# Designing a nanobody against UPF0102 protein DB30_00396

The target is UPF0102 protein DB30_00396, from Myxococcota.

Target sequence: MSKHDTRKRGRAGEDQAAALLLERGLEILDRNVTCAGAELDLIARDGETIVFVEVRSRADDLRGHPLETIDARKRSRLRRGATGWLVQRDLWERVPVRFDVVTLVGEHIQWLQDAF

Starting nanobody, numbered sequentially like the target: EVQLVESGGGLVQPGGSLRLSCAASGFTISTANIAWFRQAPGKEREGVSGISLGVGRTYYADSVKGRFTISSDNAKNTVYLQMNSLRPEDTAVYYCARSLIVEIDGRVHTRVLYWGKGTLVTVSS

Structure prediction before any mutation:
Amino acid sequence: MSKHDTRKRGRAGEDQAAALLLERGLEILDRNVTCAGAELDLIARDGETIVFVEVRSRADDLRGHPLETIDARKRSRLRRGATGWLVQRDLWERVPVRFDVVTLVGEHIQWLQDAF
Amino acid sequence: EVQLVESGGGLVQPGGSLRLSCAASGFTISTANIAWFRQAPGKEREGVSGISLGVGRTYYADSVKGRFTISSDNAKNTVYLQMNSLRPEDTAVYYCARSLIVEIDGRVHTRVLYWGKGTLVTVSS
């Protein structure tokens, strides 16, 4: 699969994930931001909790274990980016934080809350 | 414009068979989730069978498992429901639907995006 096709699916998947979050009452705070060298797909608020959402769009992701689709290096980068985003807003260690994964394949969406 | 057009309904004797078709236009079914629902007189609409073409899975209600078979023909952009060993309790208006399957922490929710107009199936002597 070409790099161009992967990017198209990623952008469409992020729009679908954002719509799901909004429908479920979360507020979207930021999208597609780079912080501390890490790209953060969606950042939302669920009540008092700041939610960092990683969006994935691959067919085999829905059949595997969520932890098997995001490796430790990627998780570490996301945590670093999230910390940077929070520090910039004077929120670090002042609000609850969680990391969610949304996986989309066609018209099947899997939302795993507090995935790592 | 998205359309789902059902066909193949009719009157059939108990033990008989019918094949319903759901022709889709305005979108490609190859990664869609298409489901059949039915509504008997005085009852709520209920799920019968579904096919998630993006993930390659099929689903059946317990009441129809072993008697009904869902399939697709992507070249014709059409989903089929083969209904065998029909019973009077299968009498209903059958609806094809395009749906979104949302799974949150293992709990499955189905949201219908578009309904077809339905086709009547009557199973009677």

All structures here are predicted, and every outcome is computed from their interfaces rather than measured.

## CDR3 along the target strand

Step 1. What does E103W + R111K do to the starting design?

Result: The variant scores far below the start, and no reliable complex is predicted. In the start, binder Glu103 forms backbone hydrogen bonds with target Ile109 and Trp111 and rests against target Gln110, while binder Arg111 makes a salt bridge with target Glu23. Tryptophan may crowd the paired strands, or lysine may hold Glu23 less well.

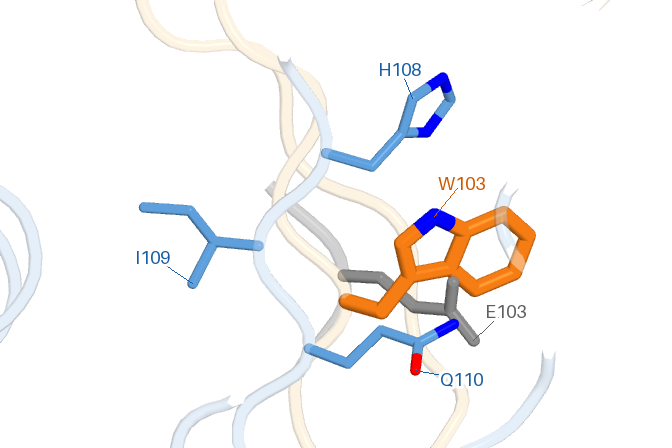
E103W beside target His108, Ile109 and Gln110, with the old side chain gray, the new one orange and target residues blue. These views use one predicted model apiece and draw its polar contacts as dashes; some don't hold up in repeat predictions, and the text doesn't count them.

Step 2. How does L100R + V102E + I104L fare?

Result: It greatly underperforms the start in silico, with no dependable placement on the target. The original side chains are all hydrophobic: Leu100 lies against target Glu107 and Ile109, Val102 against Leu20, and Ile104 against Arg24 and Trp111. Putting charges next to Ile109 and Leu20 is a plausible cause, although no mutation is tested alone.

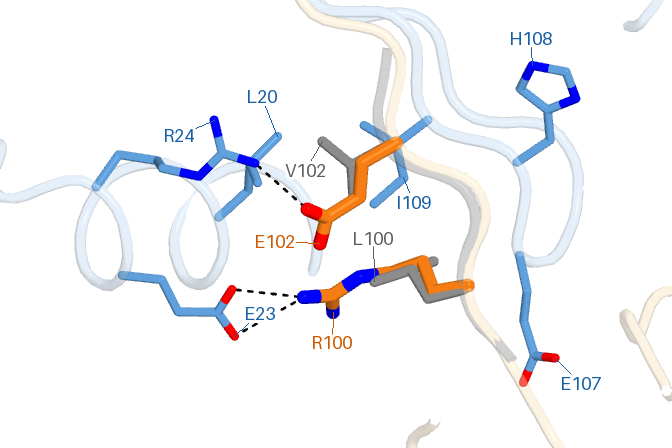
L100R and V102E near target Leu20, Glu23, Arg24 and Glu107 to Ile109.

## The CDR3 turn near target Gln113

Step 3. What follows from T31D + D105H?

Result: The pair scores below the start. Thr31 in CDR1 loses its backbone hydrogen bond with target Glu107, perhaps because aspartate brings a like charge nearby. His105 still touches target Gln113 but lacks the hydrogen bonds Asp105 makes to the backbones of Trp111 and Gln113. New contacts elsewhere, including binder Ser52 with target His108, apparently do not compensate.

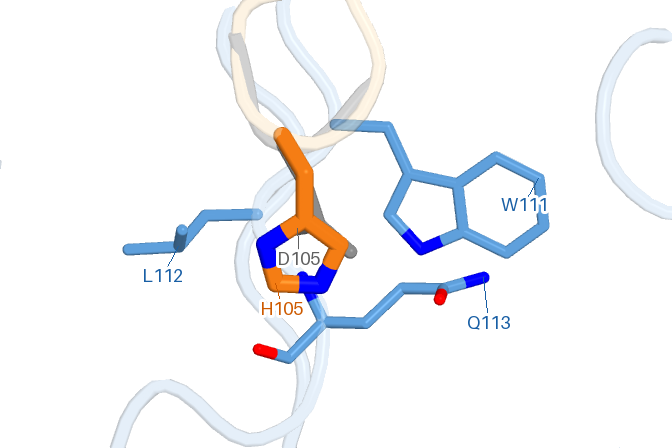
D105H beside target Trp111, Leu112 and Gln113.

Step 4. How does D105N + L113A compare?

Result: This variant underperforms the start in silico. Asn105 keeps the aspartate's contacts and adds a hydrogen bond to target Gln113, so the bonds at this position do not explain the drop. Shortening binder Leu113 removes a faint contact with target Glu107, and binder Val55 parts from target Val105. Those losses, or the missing negative charge, could be responsible.

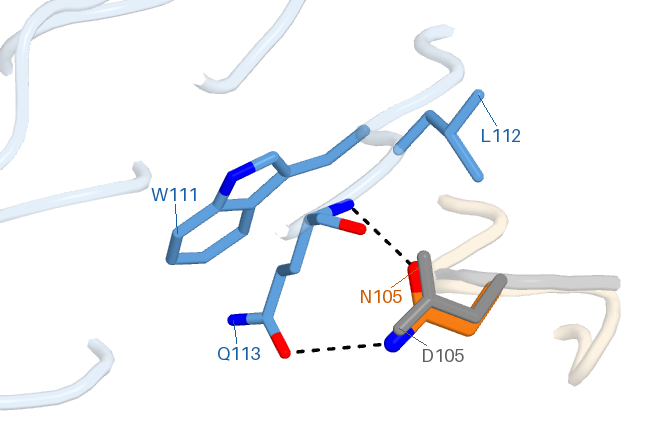
D105N with target Trp111, Leu112 and Gln113.

Step 5. What is the effect of G54M + D105L + L113Y?

Result: It scores below the start, which remains the best design so far. Met54 in CDR2 reaches target Val105 as binder Val55 loses it, and Tyr113 settles against target Glu107. Leu105 keeps the backbone pairing with target Trp111, but its nonpolar side chain cannot hydrogen bond to the Gln113 backbone. The added bulk may simply not repay that loss.

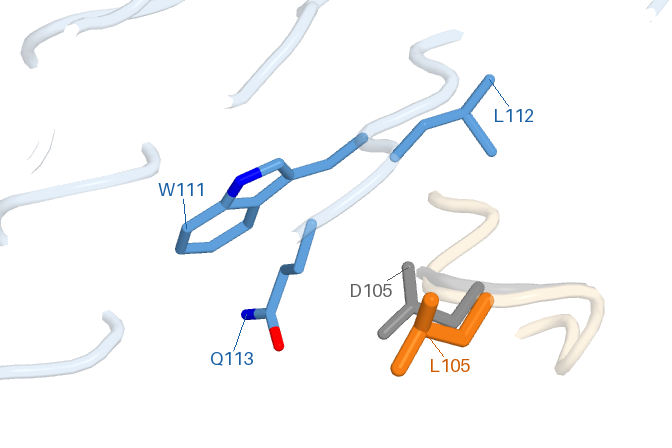
D105L next to target Trp111, Leu112 and Gln113.

## Around target Glu107 and His108

Step 6. What happens with N33S + I101T + H109Y?

Result: The variant outperforms the start in silico and becomes the best design so far, carrying all three mutations forward. Ser33 preserves the hydrogen bond from its backbone to target Glu107 and now also sits snugly against it. Thr101 retains the backbone pairing with target Glu107 and Ile109 and the contact with His108. Tyr109, like the histidine before it, only grazes target Arg24.

Binder Ser52 gains a hydrogen bond to target His108, and both Ser52 and Tyr59 close in on that residue. The smaller side chains at 33 and 101 may allow a closer approach, but the credit belongs to the set.

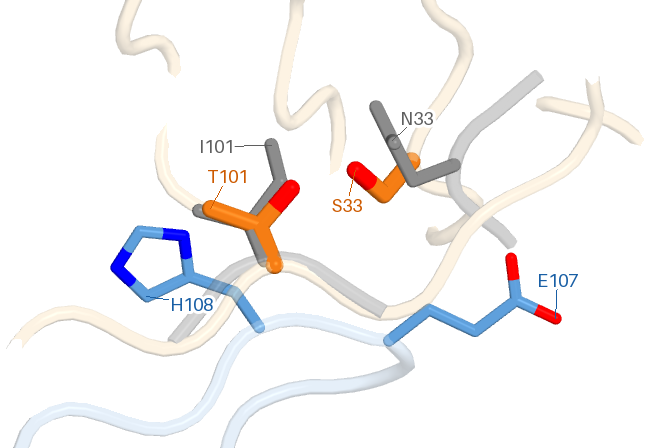
I101T and N33S around target Glu107 and His108.

Step 7. Where does S33R + R111N leave the design?

Result: It scores far below the best design so far, and the prediction finds no convincing arrangement. Arginine could in principle attract target Glu107, but it may be too large for the space Ser33 occupies. Asn111 is short and neutral, so it cannot reproduce the salt bridge with target Glu23. Either change could account for the fall.

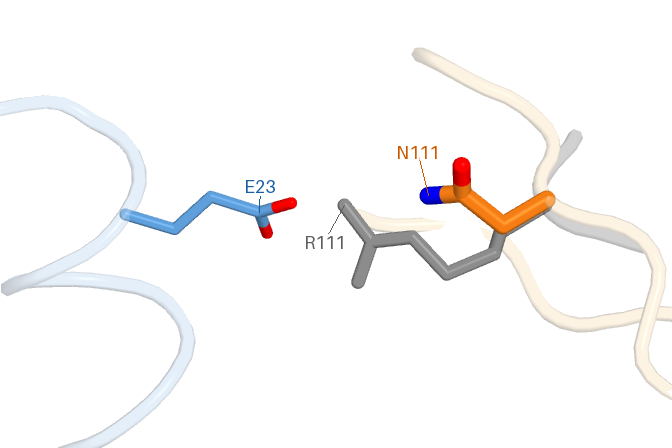
R111N and target Glu23, with the variant overlaid on the earlier design's pose.

Step 8. What does S52Q + R98Y bring?

Result: In silico it underperforms the best design so far by a wide margin, leaving the complex uncertain. Ser52 in CDR2 hydrogen bonds to target His108 at close range, where glutamine may not fit. Arg98 in CDR3 lies against target Glu107 and forms a salt bridge with it, which uncharged tyrosine cannot do.

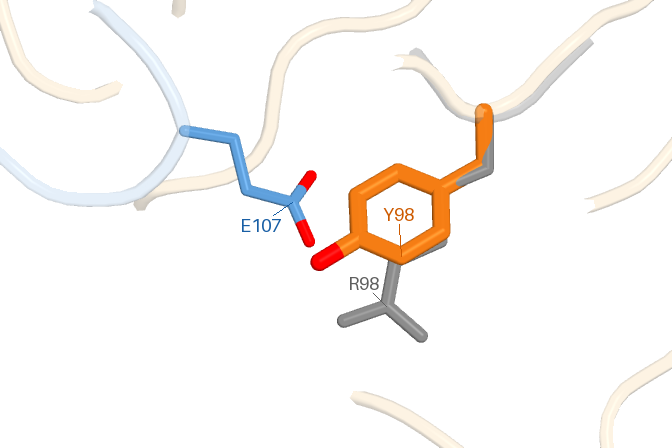
R98Y and target Glu107, shown with the variant superimposed on the earlier pose.

Step 9. How does R98D + L113S turn out?

Result: The pair scores far below the best design so far, without a trustworthy binding geometry. Aspartate replaces the positive partner of target Glu107 with a charge expected to repel it. Binder Leu113 only brushes Glu107, so the charge reversal seems the likelier cause, though serine may contribute.

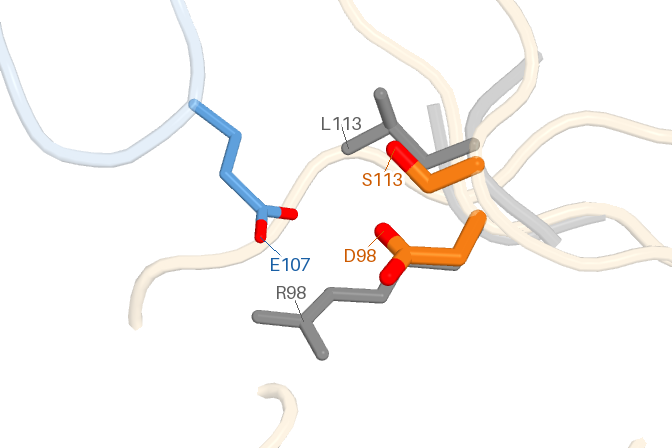
R98D and L113S near target Glu107, with the variant placed on the earlier pose.

Step 10. What changes with R57K + S99V?

Result: This variant outperforms the best design so far in silico, and both mutations are kept. Arg57 in CDR2 skims target Pro66 and Gln110, whereas Lys57 skims His108 and Gln110. Position 99 remains barely in reach of target Glu107. These faint contacts explain little, but binder Ser33 gains a hydrogen bond to the Glu107 backbone. Valine favors extended backbones and might help indirectly by steadying the base of CDR3.

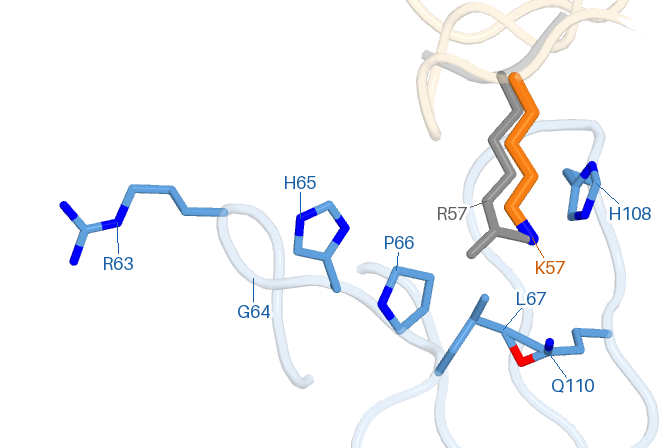
R57K near target Arg63 to Leu67, His108 and Gln110.

Step 11. What comes of L100F + E103Q?

Result: It scores far below the best design so far, and its position on the target cannot be predicted reliably. Leu100 fits against target Glu107 and Ile109, where a rigid aromatic ring may clash. Glu103 by now hydrogen bonds to target His108 in addition to its strand pairing. Glutamine has a similar shape but no charge, which might weaken that interaction.

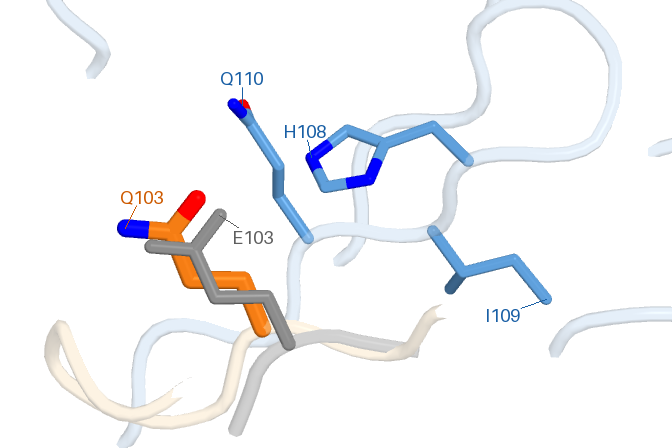
E103Q beside target His108, Ile109 and Gln110.

Step 12. How does the design respond to R98I + Y109G?

Result: It heavily underperforms the best design so far in silico, with no credible complex. Isoleucine removes the salt bridge to target Glu107. Tyr109 has only a marginal contact with target Arg24, although glycine could loosen the loop. Aromatic, acidic and aliphatic replacements of Arg98 have all coincided with large drops, suggesting that its charge matters, though each comes with another mutation.

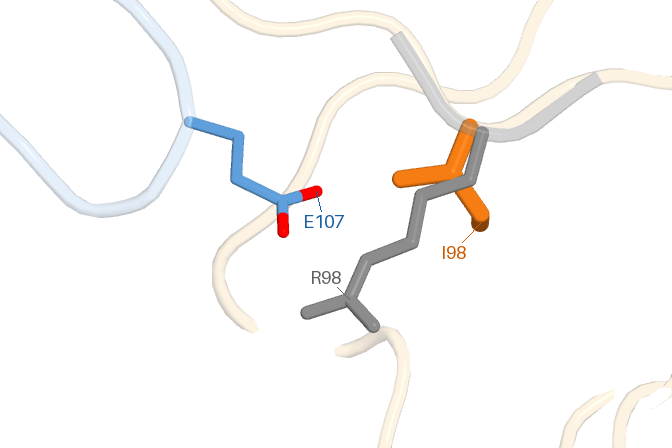
R98I and target Glu107, with the variant aligned to the earlier pose.

## Between the target helix and strand

Step 13. What does T31S + I104T do?

Result: The variant scores below the best design so far. Ser31 preserves the backbone bond with target Glu107. Thr104 still touches target Trp111 and gains hydrogen bonds to its backbone and to Gln113, but gives up the contact Ile104 has with Arg24. Neighboring Asp105 loses its bonds to the Trp111 and Gln113 backbones, and Thr101 loses contact with target His108. The new polar contacts seem to displace more useful ones.

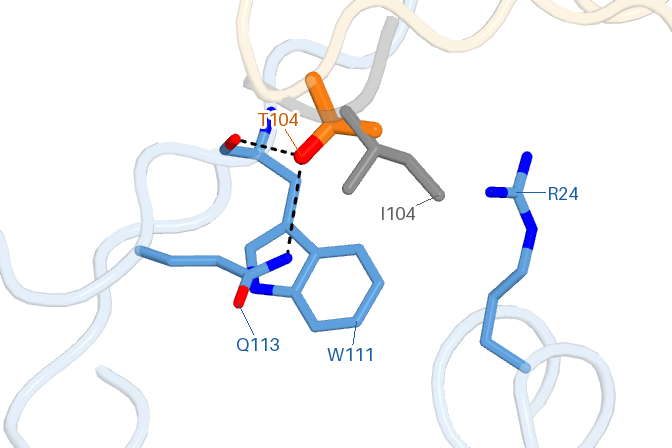
I104T among target Arg24, Trp111 and Gln113.

Step 14. What is the outcome of V102L + D105L?

Result: The pair underperforms the best design so far in silico. Leu102 keeps contact with target Leu20 and also reaches Ile109. Leu105, however, only grazes target Trp111 and Gln113, and the aspartate's hydrogen bonds to them are gone. That loss probably outweighs any extra hydrophobic contact.

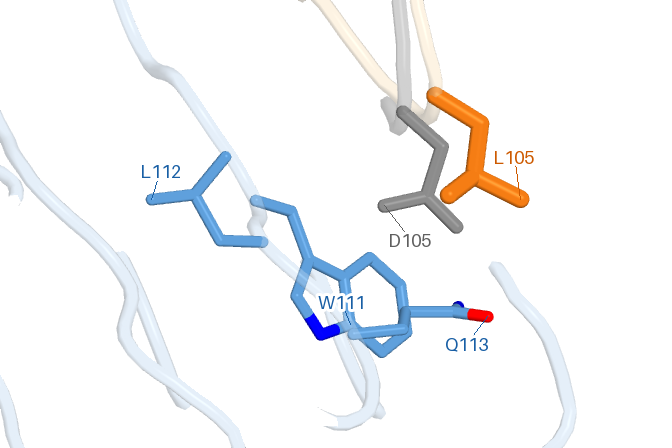
D105L alongside target Trp111, Leu112 and Gln113.

Step 15. How does V102I + T110P perform?

Result: It scores above the best design so far, and both mutations are retained. Ile102 meets target Leu20 as valine does, keeping the branched shape suited to strands while adding a little hydrophobic bulk. Neither threonine nor proline at 110 has a lasting target contact, but neighboring Tyr109 now rests against target Arg24. Proline may stiffen the loop in a helpful shape, though the two effects are not separated.

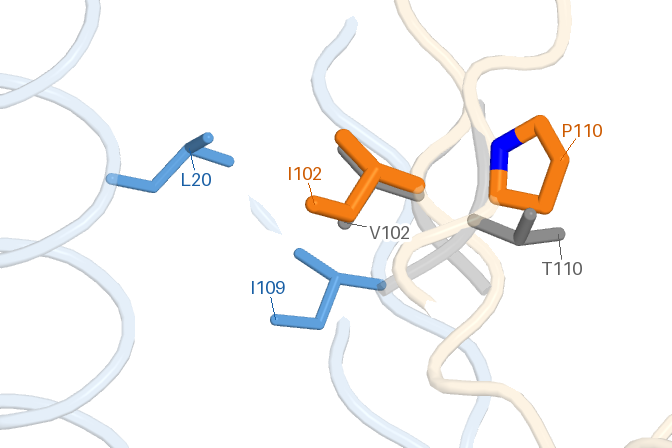
V102I and T110P, shown with target Leu20 and Ile109.

## What the target wants from a binder

The overall best design comes from step 15 and carries N33S + R57K + S99V + I101T + V102I + H109Y + T110P. It scores far above the start, and its interface is predicted with confidence.

Final sequence: EVQLVESGGGLVQPGGSLRLSCAASGFTISTASIAWFRQAPGKEREGVSGISLGVGKTYYADSVKGRFTISSDNAKNTVYLQMNSLRPEDTAVYYCARVLTIEIDGRVYPRVLYWGKGTLVTVSS

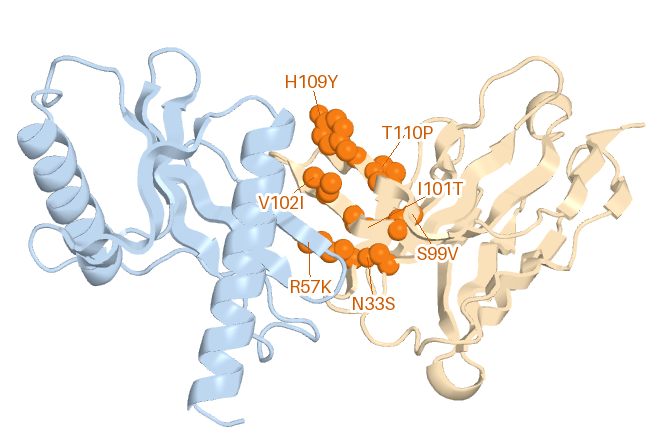
The final complex, with the target pale blue, the binder pale orange and side chains that differ from the start as orange spheres.

The predictions favor a CDR3 that pairs with the target's strand, using the backbones of binder residues 101, 103 and 105 to meet target Glu107, Ile109 and Trp111. Along it, they favor aliphatic side chains: Leu100 against target Ile109, Ile102 against Leu20, and Ile104 against Arg24 and Trp111. Binder Tyr109 adds to the contact with Arg24.

Polar residues surround this core. The preferred designs keep Arg98 opposite target Glu107, Arg111 opposite Glu23, Glu103 near His108 and Gln110, and Asp105 at the Gln113 backbone. Small hydroxyl side chains suit the crowded area around target Glu107 and His108, as with binder Ser33, Ser52 and Thr101, while the Thr31 backbone also holds Glu107.

The predictions argue against replacing either salt-bridging arginine, Glu103 or Asp105, against charges at binder positions 100 and 102 or a polar residue at 104, and against bulkier residues at 33, 52 and 100. Because every step combines mutations, these preferences are inferences from patterns across the variants.